The site on this DUF3788 family protein poses a mixed chemical problem: its helices expose aromatic and aliphatic side chains, with acidic and basic ones close by. A binder has to cover the nonpolar surface while leaving those charges either solvated or paired. The binder here is a nanobody (VHH).

Target sequence: MSEEPVISVFQDKDQMPDAQGLKIQLEDTYAYWNNIHDFVLDHYPKAVELWSFFSKKYGWGYRLKDKRRAIIYLTPYSGYFVVTMLFGPRALASVYASDIDPWIKKTLEEGKQYPEGKVLRIPVKDATWLDSIKKLIAIKLAF

Starting nanobody: DVQLVESGGGLVQPGGSLRLSCAASESIEDIPLVAWYRQGPGEQRELVAVIFKLGFTIYADSVKGRFTISRDNAKNMVYLLMSNLRPEDTAVYYCNRPSKDPWGQGTQVTVSS

All structures and binding effects below are computed rather than measured, and they may be mistaken.

At the start, the nanobody's CDR2 lies across two helical stretches of the target, one carrying F39 and H43, the other K135, A138 and I139. CDR1 reaches target Y44 and L141. The framework takes part too, with Y37 and L47 at the target's C-terminal end, and D61 and K64 at the loop around target D99.

The first variant is F52L+I58V, both in CDR2. Binder F52 rests against target F39, H43 and A138, and binder I58 against target K135 and I139. The pair scores far above the start and becomes the working design. Both smaller side chains keep the same partners. Nearby, binder K53 and the L54 backbone now reach target H43, and binder F56 reaches target A138, while CDR1 loses target P45. Less bulk probably lets CDR2 settle closer, though neither mutation can be credited alone.

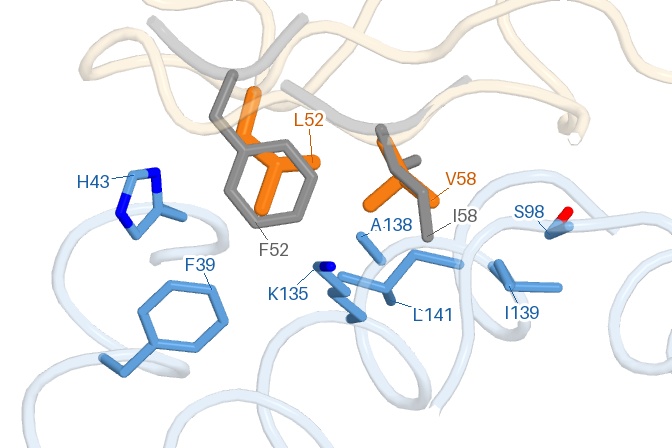
F52L+I58V near target F39, H43, K135, A138 and I139, with old side chains gray, new ones orange and target residues blue. Here and below, any dashes link polar atoms that lie close in one sampled model; the description keeps to bonds found in a majority of the models.

Next comes P32V+K100R. In CDR1, P32 leans on target Y44, while K100 in CDR3 has no lasting partner. This variant is predicted to strengthen binding, and both mutations are carried forward. V32 still meets target Y44 and R100 remains unengaged, so the contacts do not explain the gain.

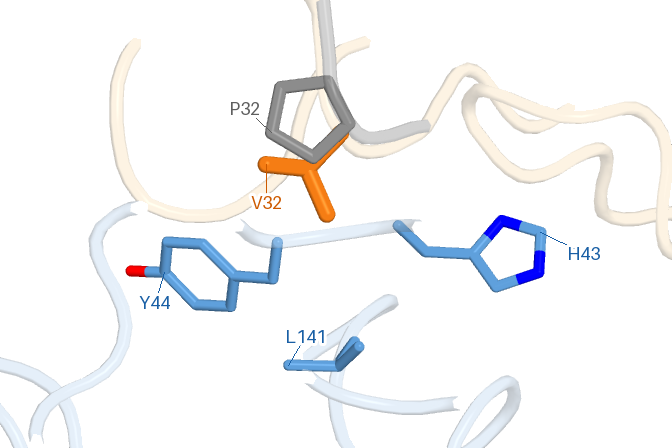
P32V beside target H43, Y44 and L141.

I28L+S99D changes a CDR1 residue with no regular target contact and a CDR3 serine that hydrogen-bonds to target R68. It scores about level with the working design, which stays as it is. L28 finds no partner, and the new aspartate only grazes target R68. An acid placed near an arginine does not necessarily form a salt bridge.

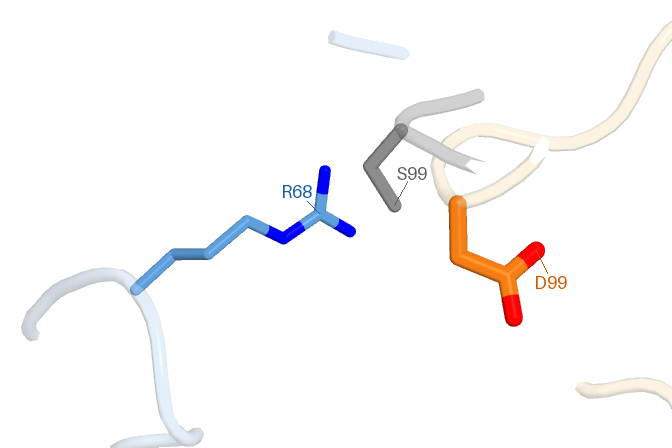
S99D with target R68.

In L54N+V58F, the outgoing leucine lies against target D42 and H43, with a backbone hydrogen bond to the latter, and the valine covers target K135 and I139. The variant scores far below the working design. N54 hardly reaches target H43. F58 adds target S98, but binder L47 loses target I139, binder F56 loses target K135, and binder D61 loses its salt bridge to target K105. The ring may wedge its neighbours away, compounding the lost packing at 54.

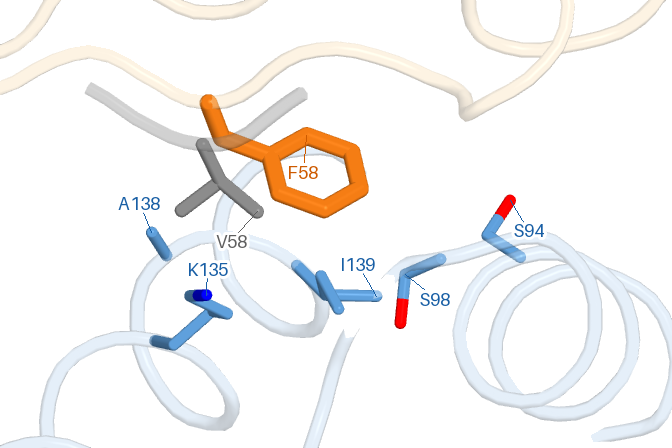
V58F among target S98, K135 and I139.

L54I+F56Y alters the same leucine along with binder F56, whose ring sits among target F39, K134, K135 and A138. Predicted binding weakens greatly. Both new side chains keep their packing partners, but the backbone hydrogen bond to target H43 and the salt bridge to target K105 disappear. Branching next to the backbone could strain the loop, or the tyrosine hydroxyl could be costly to bury.

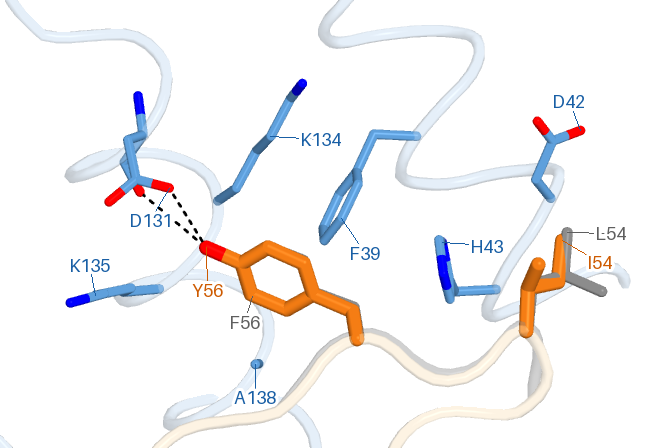
L54I+F56Y against target F39, D42, H43, K134, K135 and A138.

P98S+S99D changes two neighbours in CDR3. The proline contacts target L141, A142 and F143, and the serine holds target R68. This combination scores above the working design and replaces it. Binder S98 keeps only a light touch, but binder D99 now forms a salt bridge with target R90, makes a backbone-to-backbone hydrogen bond with target A142 and lies against target F143. Binder R100 also engages target R68 and F143. Since the same aspartate brings no gain alongside I28L, removing the proline plausibly frees the loop to place it.

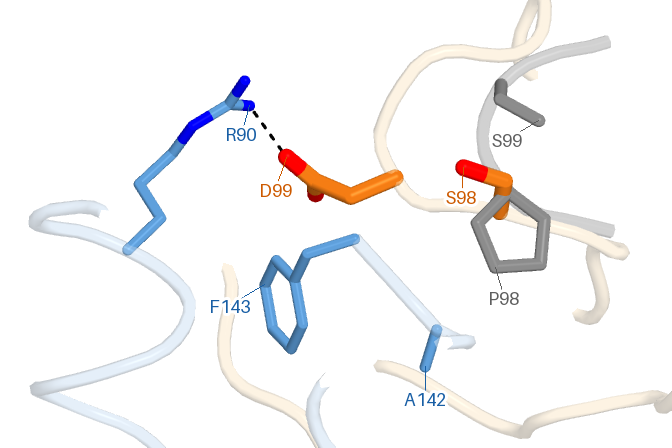
P98S+S99D near target R90, A142 and F143, with the old binder superimposed on the new pose.

Back in CDR2, K53R+T57I replaces a lysine that touches target H43 and a threonine with no steady partner. Predicted binding is essentially unchanged, and the pair is not kept. R53 hydrogen-bonds to the backbone of target D42 and H43 and reaches target P45, while I57 stays unengaged. Such bonds may do little more than replace bonds to water.

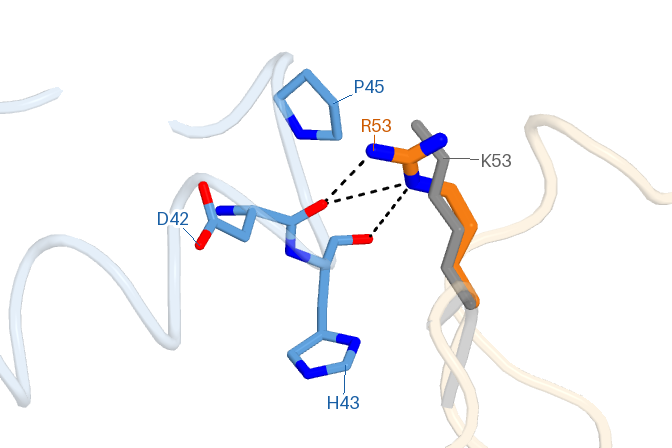
K53R alongside target D42, H43 and P45.

L33Y+K53H puts rings in place of binder L33, which covers target L141 and A142, and of the lysine beside target H43. It scores far below the working design. Y33 contacts target Y44 and L141 and hydrogen-bonds to the L141 backbone, but gives up A142. H53 merely brushes the target, and binder R100 loses its packing against target F143. Tyrosine may be too large for the leucine's space, although the histidine could share the blame.

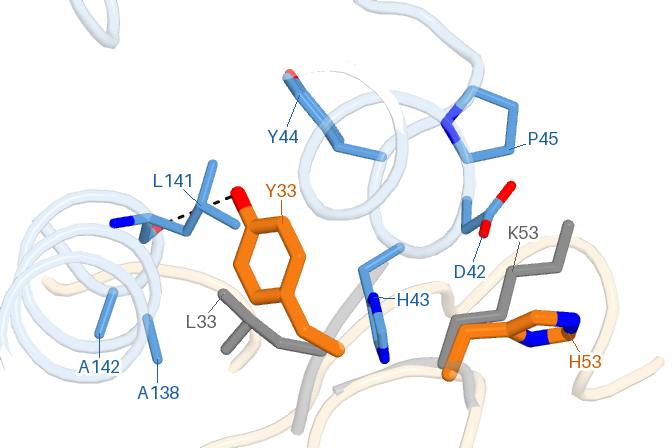
L33Y+K53H with target D42, H43, Y44, L141 and A142.

In L54Y+R97H, the leucine over target D42 and H43 changes together with a CDR3 arginine that just reaches target L141. The pair is predicted to weaken binding. Y54 keeps both partners and H97 remains marginal, but binder K53 comes off target H43 and binder D61 stops packing against target A97. The larger ring perhaps displaces its neighbour without adding anything itself.

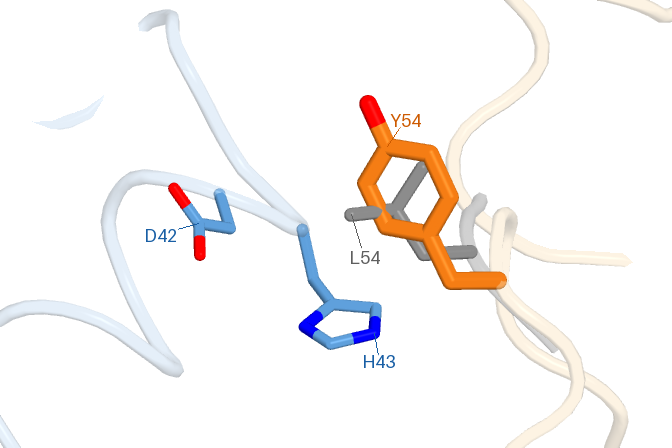
L54Y over target D42 and H43.

F56N+R100V replaces the ring lodged among target F39, K134, K135 and A138, and the arginine that lies along target R68 and F143 and bonds to the F143 backbone. The result scores below the working design. N56 retains target F39 and hydrogen-bonds to target H43 but leaves the other helix, and V100 keeps only target R68. One new polar bond apparently cannot repay the surface uncovered at both positions.

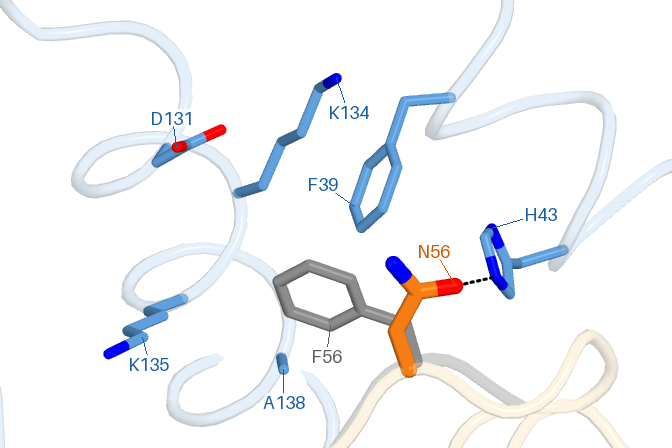
F56N amid target F39, H43, K134, K135 and A138.

K53L+L54N mutates the adjacent binder residues that share target H43, the leucine also touching target D42. A large weakening of binding is predicted. Yet L53 adds target P45, and N54 makes hydrogen bonds with target D42 and H43. Packing against target D42 is lost, as is that of binder D61 against target A97, which suggests that the leucine's nonpolar bulk is worth more than the added bonds.

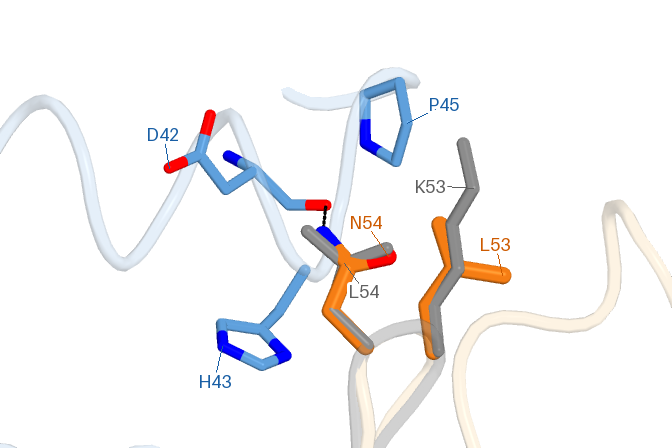
K53L+L54N next to target D42, H43 and P45.

L52I+D99N changes the leucine set among target F39, H43 and A138, and the aspartate paired with target R90. The variant falls far below the working design. I52 no longer reaches target A138. N99 keeps the backbone bond to target A142 but trades the salt bridge for a hydrogen bond through its own backbone. Either the altered shape or the missing charge could account for the drop.

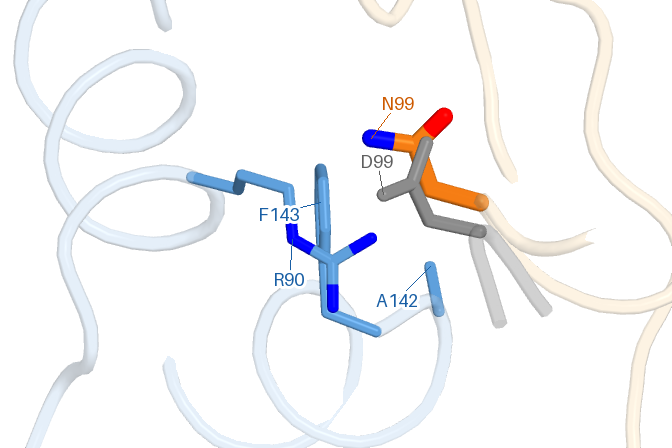
Binder D99N facing target R90, A142 and F143.

K53M+L54R again replaces the lysine on target H43 and the leucine on target D42 and H43. It scores on a par with the working design and is not adopted. M53 adds target P45, while R54 packs against both of the leucine's partners and makes hydrogen bonds with them. Arginine's long aliphatic stem may stand in for leucine in a way that asparagine cannot.

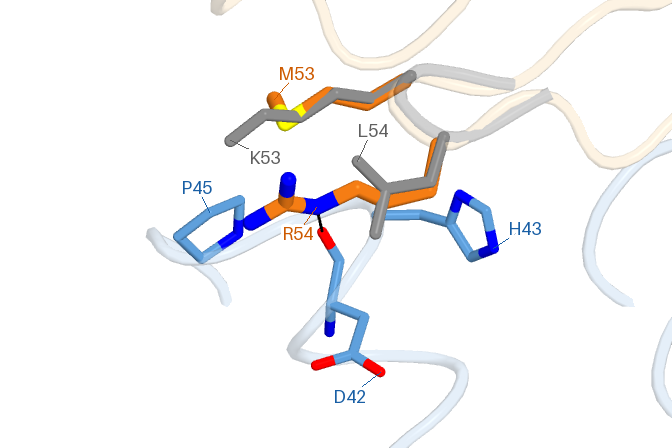
K53M+L54R by target D42, H43 and P45.

L33D+L54I exchanges two binder leucines, the first over target L141 and A142, the second over target D42 and H43. This variant scores far below the working design. The nanobody cannot be placed reliably, so there are no new contacts to interpret. A carboxylate against a nonpolar patch is a likely liability, but L54I also appears in an earlier large loss.

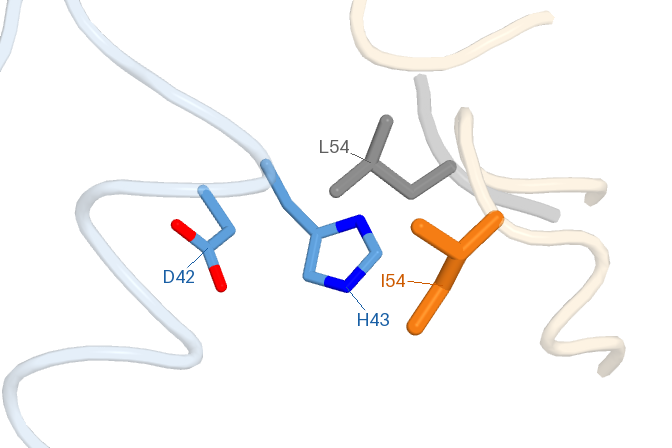
L54I with target D42 and H43.

L54N+V58M alters the leucine beside target D42 and H43 and the valine on target K135 and I139. Binding is predicted to weaken. N54 again swaps packing against target D42 for hydrogen bonds. M58 keeps the valine's partners, but binder L47 loses target I139 and binder Y59 loses its backbone bond to target D99. As with phenylalanine, extra bulk at 58 seems to disturb the surrounding contacts, though both come paired with L54N.

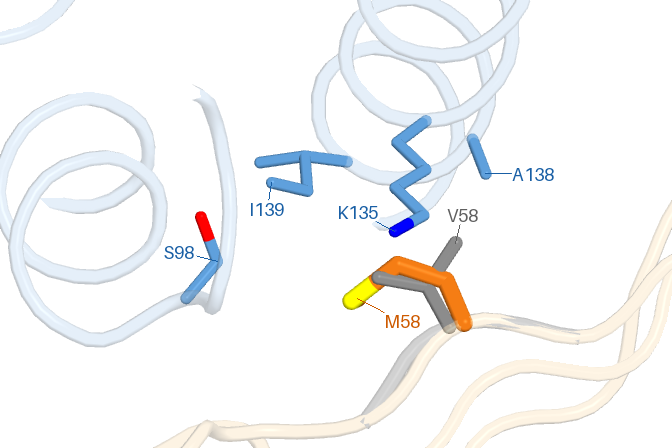
V58M near target S98, K135, A138 and I139.

The best design overall carries F52L+I58V, P32V+K100R and P98S+S99D. It scores far above the start, and its interface is modelled with confidence.

Final nanobody: DVQLVESGGGLVQPGGSLRLSCAASESIEDIVLVAWYRQGPGEQRELVAVILKLGFTVYADSVKGRFTISRDNAKNMVYLLMSNLRPEDTAVYYCNRSDRDPWGQGTQVTVSS

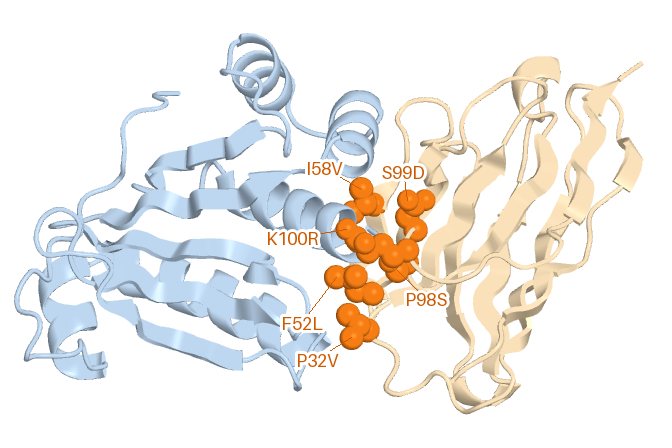
The whole final complex, with the target pale blue, the binder pale orange and side chains that differ from the start as orange spheres.

For this target, the predictions favor a compact nonpolar CDR2: leucine at 52 against target F39, H43 and A138, phenylalanine at 56 spanning the two helices, and a small valine at 58 on target K135 and I139. Binder position 54 suits leucine, with arginine tolerated alongside M53, and position 53 accepts long, flexible side chains. In CDR1, they favor V32 on target Y44 and L33 over target L141 and A142.

Around that core, they favor a CDR3 with serine at 98, aspartate at 99 paired with target R90, and arginine at 100 along target F143. The unmutated framework completes the interface, with Y37 and L47 at the target's C-terminal end and D61 and K64 forming salt bridges to target K105 and D99. Because mutations come in pairs, the warnings are less certain, but the predictions disfavor variants with bulk at binder 58, isoleucine at 52 or 54, asparagine or tyrosine at 54 or 56, tyrosine or aspartate at 33, or asparagine at 99. They give no support to trading nonpolar packing for extra hydrogen bonds.